# Fitting a helical minibinder to a response regulator

The target is a response regulator transcription factor from Bacteroidota. Its surface mixes oily side chains with charges and polar groups, so a binder must cover the former without stranding the latter away from water or a partner. All structures and outcomes here come from prediction, and none has been measured.

Target sequence: MINCLLIDDEPLALQVLEDFVNRTPYLKLEGKFEEPLLALHVLETKNIDLLFLDIKMPDVSGIDFFRSLPYKPEVIFTTAYSEFAMDGFELKAMDYLLKPISFEKFVAACNRVKAFLESRTVNFKTRDYFFINAAHKLHKIFYNDIQYLEGFKDYTKIYLSNLSSPLLVLHNLKYFEELFQENEFVRIHRSYIVPIRMLNTISRKAVTIGNRSLPVSDNYRDSLFFMIQQISDGAQKRLKIEY

Starting binder, 74 residues: SDEEQKEELKTLTPEELFEGMLYLIYEHMRDNPDGSGEETYEELLKILLKAFEANSKGDKDRMIDLVMEMLDKL

Folding the sequences together gives this model.
């Protein structure tokens, strides 16, 4: 199943593309947008494999929009113009579709995308960092720099290996639990989230991170042990687990 | 200080600066799900439109200024 998104400022063009997607069994439509900025939320929150993107739009070109994306899905550009001046082939577009788009050309382009995606080892879409706003500063934080998180009232302390003081962020631990879902972090206590890579010893009552011991509360114990069973064999081998 | 923040932002690529701006907008939307922040949201989108142009020109200093402008609106 290939998750796709449609961006075109013309409602009739979106209607045609939606019909074509619905007639193509391996495509799943995740959204359609007349305004490219409205699509940014879906691009950030869902796994989008394929973007159908109009080149000429009123406020921002499809080329500039695509170039600015931090994570780029495969793209098929749509256009009313027969220009081959897509010098932005460094953008590695899978195809161009001239309007009015025939179903046959649509399917041919989609089949090339399908073959390309099936022939490659898919890189994980997860980045090795995230952004956070703390005290009106924009911070880029690498997951591998995090030692652990500690809840503190309405704040979370993020302990980082590259800073002597924790970063104080106005979000609770639930926010980070959701943000970190695919990054091998586990909540062990109402007050603690730890990266699995940092764990040395795990028992029913505590974990160790370096020389530090952090408590495991009853409500999180089963979830912790379940998560440990799901990690790679290499990570499991380095852990000392007391069941 | 603003100078400190700008120096930290200089370590980012234009793509990363743009990603940071997307984060700031999404944080605002998440914190204001009831639509109470609509005026601020519209201002942030206007700044983001300028960022598309700056990024297309490779104007990193302009993108840093736009990040600072977003932070000021928040």
């Amino acid at each position: 199943m290939i998750n796709c998104l449609l961006i075109d400022d013309e409602p009739l063009a979106l209607q045609v593309l939606e019909d074509f997607v619905n007639r193509t069994p391996y495509l799943k439509l995740e959204g359609k947008f007349e305004e490219p900025l409205l699509a940014l939320h879906v691009l950030e929150t869902k796994n989008i494999d394929l973007l159908f993107l109009d080149i000429k739009m009123p406020d921002v070109s499809g080329i500039d929009f695509f170039r600015s994306l931090p994570y780029k899905p495969e793209v098929i550009f749509t256009t009313a113009y027969s220009e081959f001046a897509m010098d932005g082939f460094e953008l590695k577009a899978m195809d161009y579709l001239l309007k009015p788009i025939s179903f046959e050309k649509f399917v041919a382009a989609c089949n090339r995308v399908k073959a390309f995606l099936e022939s490659r080892t898919v890189n994980f879409k997860t980045r090795d960092y995230f952004f956070i706003n703390a005290a009106h500063k924009l911070h880029k934080i690498f997951y591998n720099d995090i030692q652990y998180l500690e809840g503190f009232k309405d704040y979370t302390k993020i302990y980082l290996s590259n800073l002597s003081s924790p970063l104080l962020v106005l979000h609770n631990l639930k926010y980070f639990e959701e943000l970190f879902q695919e990054n091998e972090f586990v909540r062990i206590h109402r007050s603690y989230i730890v990266p699995i890579r940092m764990l040395n010893t795990i028992s029913r009552k505590a974990v160790t991170i370096g020389n530090r011991s952090l408590p495991v509360s009853d409500n999180y114990r089963d979830s912790l042990f379940f998560m440990i069973q799901q990690i790679s064999d290499g990570a499991q081998k380095r852990l000392k687990i007391e069941y | 200080s603003d100078e400190e923040q700008k120096e930290e932002l200089k370590t980012l690529t234009p793509e990363e600066l743009f990603e940071g701006m997307l984060y700031l907008i999404y944080e605002h939307m998440r914190d204001n799900p009831d639509g109470s922040g609509e005026e601020t949201y519209e201002e942030l989108l206007k700044i983001l439109l300028k960022a598309f142009e700056a990024n297309s020109k490779g104007d990193k200093d302009r993108m840093i200024d736009l990040v600072m402008e977003m932070l000021d609106k928040l």

Each variant modifies the running best, and its replacements carry forward only if it comes out ahead. Residues are the binder's unless assigned to the target.

## Leucine 22 to isoleucine

Leu22, in helix 2, has no steady target contact. Isoleucine leaves predicted binding about the same. The binder shifts, but Ile22 also finds no partner, which may explain the indifference.

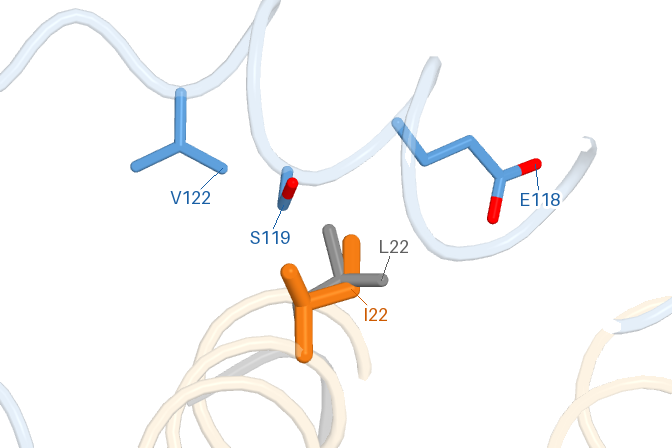
Leucine 22 to isoleucine near target Glu118, Ser119 and Val122, with the old binder overlaid on the new pose (old side chain gray, new orange, target blue). These views use one predicted model apiece and draw its polar contacts as dashes; the discussion ignores those that don't recur across predictions.

## Tyrosine 23 to serine

Tyr23, in helix 2, lies against target Phe131, Ile132 and Asn133, hydrogen-bonding to the last one's backbone. Serine comes out ahead in the prediction and is kept. Ser23 bonds to the target backbone at Phe131, Glu27 takes over the backbone bond to target Asn133, and Met29 reaches target His41. A smaller side chain probably lets the helix settle better against the target's strand.

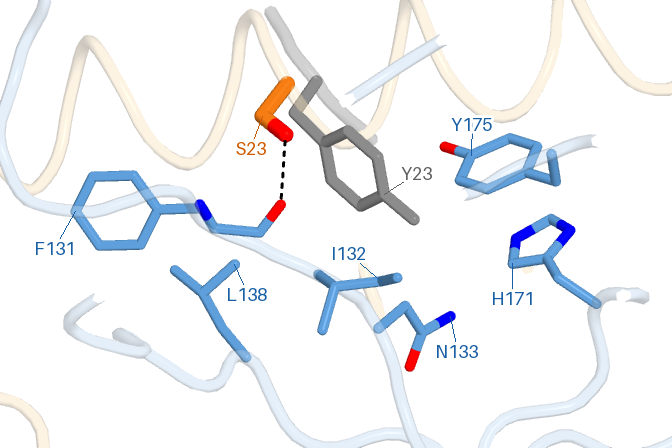
Tyrosine 23 to serine beside target Phe131, Ile132 and Asn133.

## Glutamate 15 to isoleucine and leucine 22 to isoleucine

In helix 2, Glu15 lacks a steady partner, while Leu22 now touches target Leu40 and Pro70. This variant is predicted to bind more tightly and becomes the running best. Ile15 meets target Arg67, and Ile22 adds target Ser68 to leucine's contacts. Added nonpolar packing may help, though neither replacement is tested alone in this background.

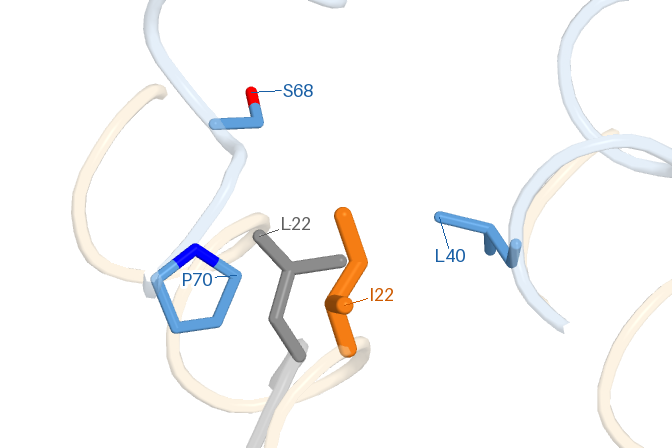
Leucine 22 to isoleucine among target Leu40, Ser68 and Pro70.

## Leucine 71 to glutamine

Leu71, in helix 4, rests on target His136 and Lys137, and its backbone hydrogen-bonds to that histidine. The modelled interaction gets weaker. Gln71 bonds to target Asn133 and the backbone of target His136, but these bonds probably fail to repay the cost of stripping water from an amide.

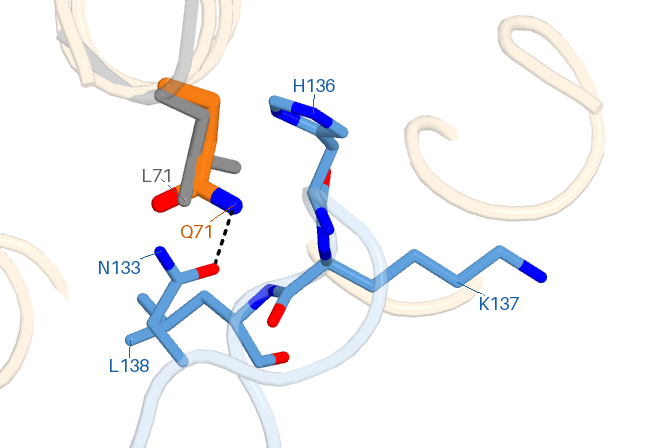
Leucine 71 to glutamine near target Asn133, His136 and Lys137.

## Asparagine 55 to isoleucine

Asn55, in helix 3, only grazes target Asp64. Isoleucine falls behind in the prediction. It makes no lasting contact, and a polar amide is plausibly a better neighbor for that carboxylate.

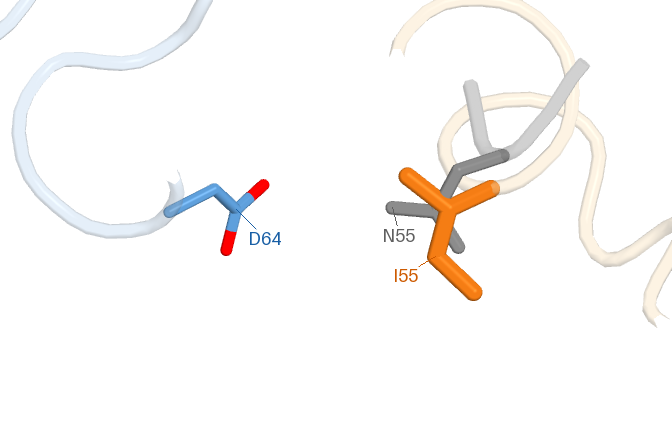
Asparagine 55 to isoleucine beside target Asp64.

## Glutamate 27 to serine

From helix 2, Glu27 hydrogen-bonds to target His171 and the backbone of target Asn133. The serine variant is predicted to bind more weakly. Ser27 bonds to target His171 and Tyr175 but loses the backbone link, suggesting that glutamate's reach matters.

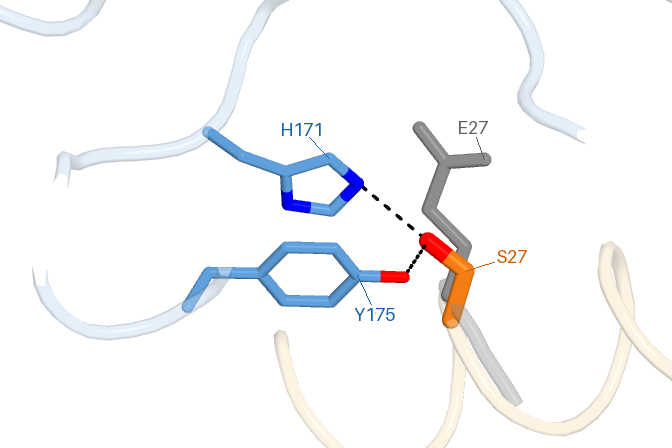
Glutamate 27 to serine near target His171 and Tyr175, with the old binder overlaid on the new pose.

## Phenylalanine 18 to serine and glutamate 19 to aspartate

Both helix 2 residues touch target Ser68. Glu19 also lies against target Phe131, forms a salt bridge with target Arg127 and hydrogen-bonds to target Tyr129. The modelled interaction becomes far weaker. The binder shifts, Ser18 has no steady contact, and Asp19 retains only target Phe131. Aspartate keeps the charge but may be too short, although losing the ring at 18 could also contribute.

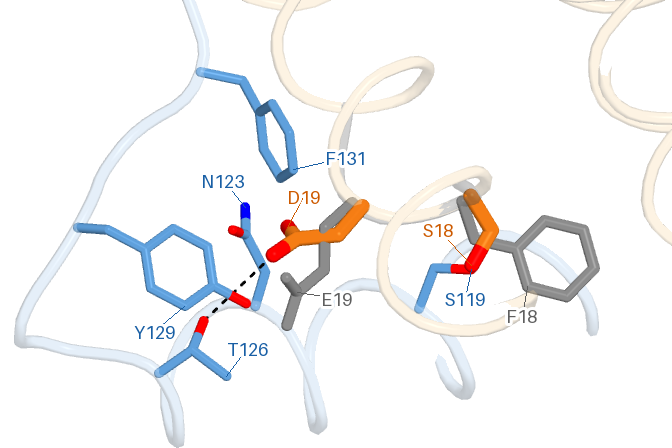
Phenylalanine 18 to serine and glutamate 19 to aspartate, with target Tyr129 and Phe131 and the old binder overlaid on the new pose.

## Phenylalanine 18 to threonine and glycine 20 to tryptophan

Phe18 contacts target Ser68, while nearby Gly20 brushes target Phe131 and Leu138. This pair comes out far behind in the prediction, with no reliable placement for the binder. Tryptophan may not fit where glycine sits, but its effect cannot be separated from threonine's.

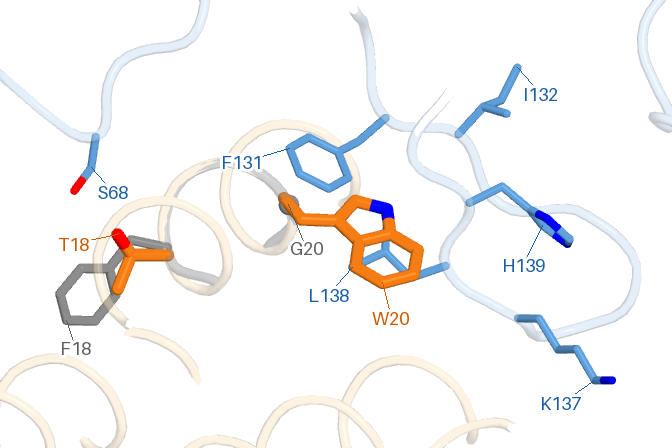
Phenylalanine 18 to threonine and glycine 20 to tryptophan, overlaid on the earlier pose near target Ser68, Phe131 and Leu138.

## Leucine 48 to arginine

Leu48, in helix 3, leans on target Leu37. Predicted binding weakens. Arg48 has no steady partner, and the binder moves, losing contacts with target Arg67 and Ser68. A charged group probably suits this oily spot poorly.

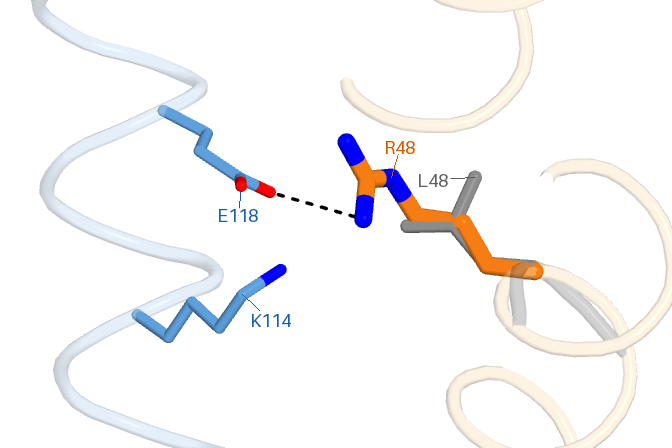
Leucine 48 to arginine near target Lys114 and Glu118, with the old binder overlaid on the new pose.

## Serine 23 to lysine and arginine 30 to glutamine

Ser23 touches target Phe131. Further along helix 2, Arg30 forms a salt bridge with target Glu44 and both touches and hydrogen-bonds to target Tyr175. The variant is predicted to bind far more weakly, and its position is uncertain. Crowding by lysine would fit the earlier preference for serine over tyrosine, but removing arginine's charge may matter too.

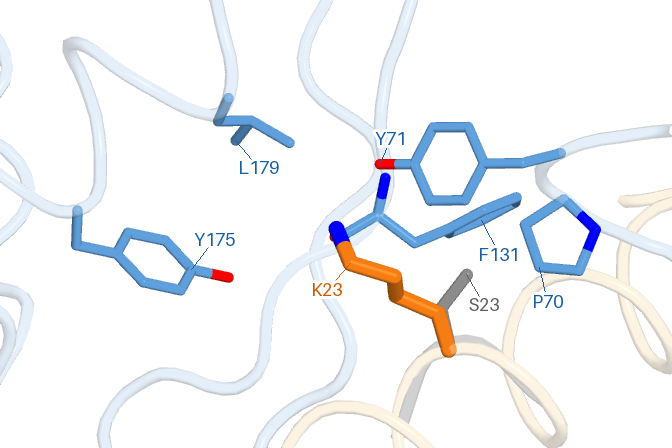
Serine 23 to lysine near target Pro70, Tyr71 and Phe131.

## Arginine 30 to phenylalanine

Arg30, the partner of target Glu44 and Tyr175, now changes alone. The prediction is essentially level, so arginine stays. Phe30 lies against target Tyr175 and Glu178, suggesting that ring packing can offset the lost salt bridge.

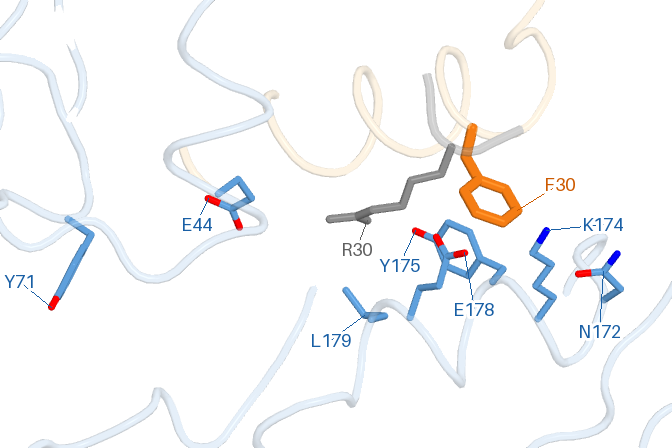
Arginine 30 to phenylalanine near target Glu44, Tyr175 and Glu178.

## Leucine 49 to lysine

Leu49, in helix 3, touches target Leu37. The modelled interaction hardly changes, and leucine remains. Lys49 keeps that contact and adds a salt bridge to target Asp59. Competition from water may leave this ion pair little net value.

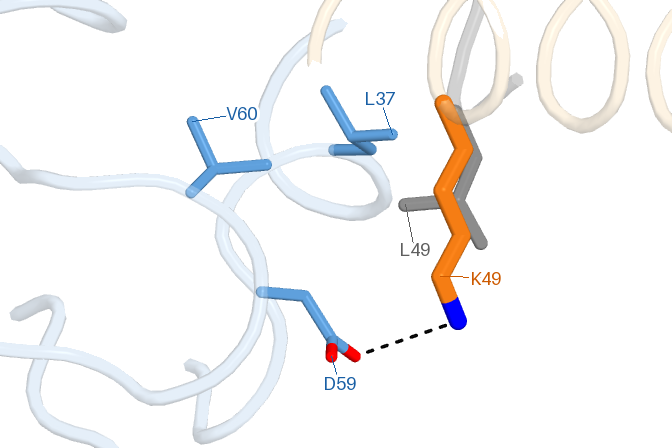
Leucine 49 to lysine beside target Leu37, Asp59 and Val60.

## Leucine 45 to alanine

Leu45, also in helix 3, only skims target Leu37, Leu38 and Leu40. Alanine puts the variant far behind in the prediction. Ala45 still grazes target Leu37, while helix 2 loses contacts with target Arg67 and Ser68. Leucine's own light contacts do not explain so large a loss, and it may instead brace the binder's helices.

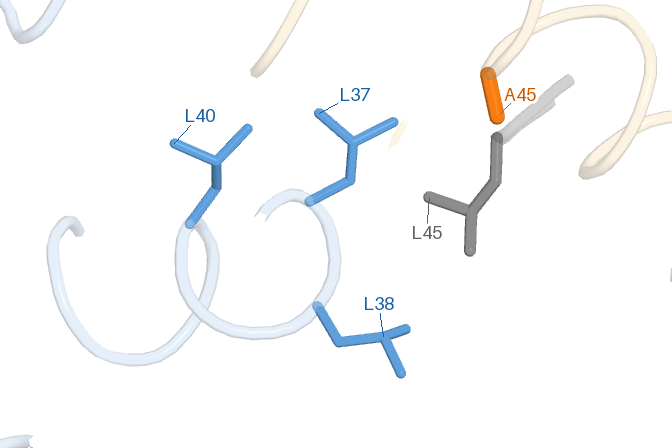
Leucine 45 to alanine near target Leu37, Leu38 and Leu40.

## Phenylalanine 18 to leucine

Phe18 sits against target Ser68. With leucine the modelled interaction gets far stronger, giving a new running best. Leu18 scarcely reaches that serine, but Glu19 gains contact with target Pro70 and Asn55 hydrogen-bonds to target Asp64. A smaller nonpolar residue may let other groups seat better, though the contacts only partly explain the gain.

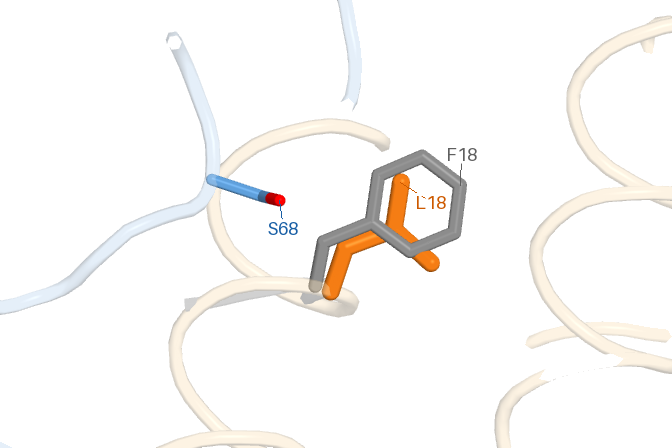
Phenylalanine 18 to leucine beside target Ser68.

## Isoleucine 22 to valine

Ile22 touches target Leu40, Ser68 and Pro70. Predicted binding is about unchanged, so isoleucine stays. Val22 retains only target Pro70, suggesting that the other contacts add little.

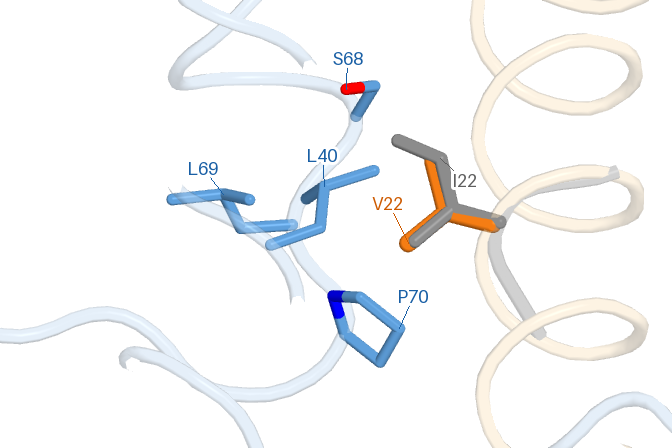
Isoleucine 22 to valine among target Leu40, Ser68 and Pro70.

## What this target wants from a binder

The overall best carries glutamate 15 to isoleucine, phenylalanine 18 to leucine, leucine 22 to isoleucine and tyrosine 23 to serine. It comes out far ahead of the start in the prediction, with a confidently modelled interface.

Final binder: SDEEQKEELKTLTPIELLEGMISLIYEHMRDNPDGSGEETYEELLKILLKAFEANSKGDKDRMIDLVMEMLDKL

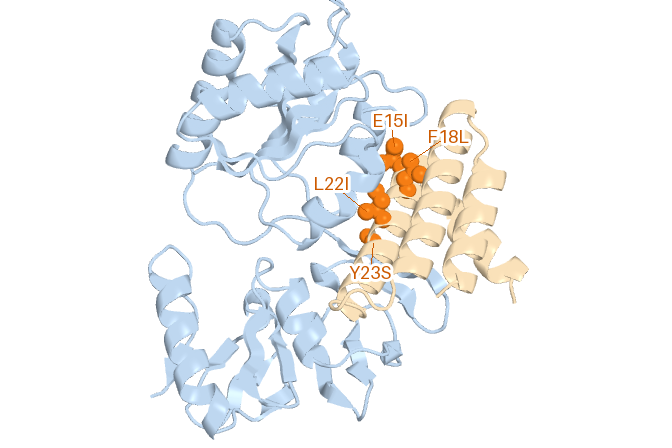
The final complex, with the target pale blue, the binder pale orange and side chains differing from the start as orange spheres.

Helix 2 carries much of the interface. The predictions favor a small residue at 23 against target Phe131, leucine at 18, and the isoleucine pair at 15 and 22, with valine tolerated at 22. They favor glutamate at 27 to reach target Asn133 and His171, and probably at 19 to reach target Arg127 and Tyr129. Position 30 accepts arginine or phenylalanine against target Tyr175.

Elsewhere, the predictions favor leucines at 45 and 48 near target Leu37, polar asparagine at 55 beside target Asp64, and leucine at 71 against target His136 and Lys137. They argue against shrinking 27 or 45, charging 48, making 55 oily or making 71 polar. Bulk at 23 is disfavored, as bulk at 20 may be, and an added hydrogen bond or salt bridge does not by itself ensure tighter predicted binding.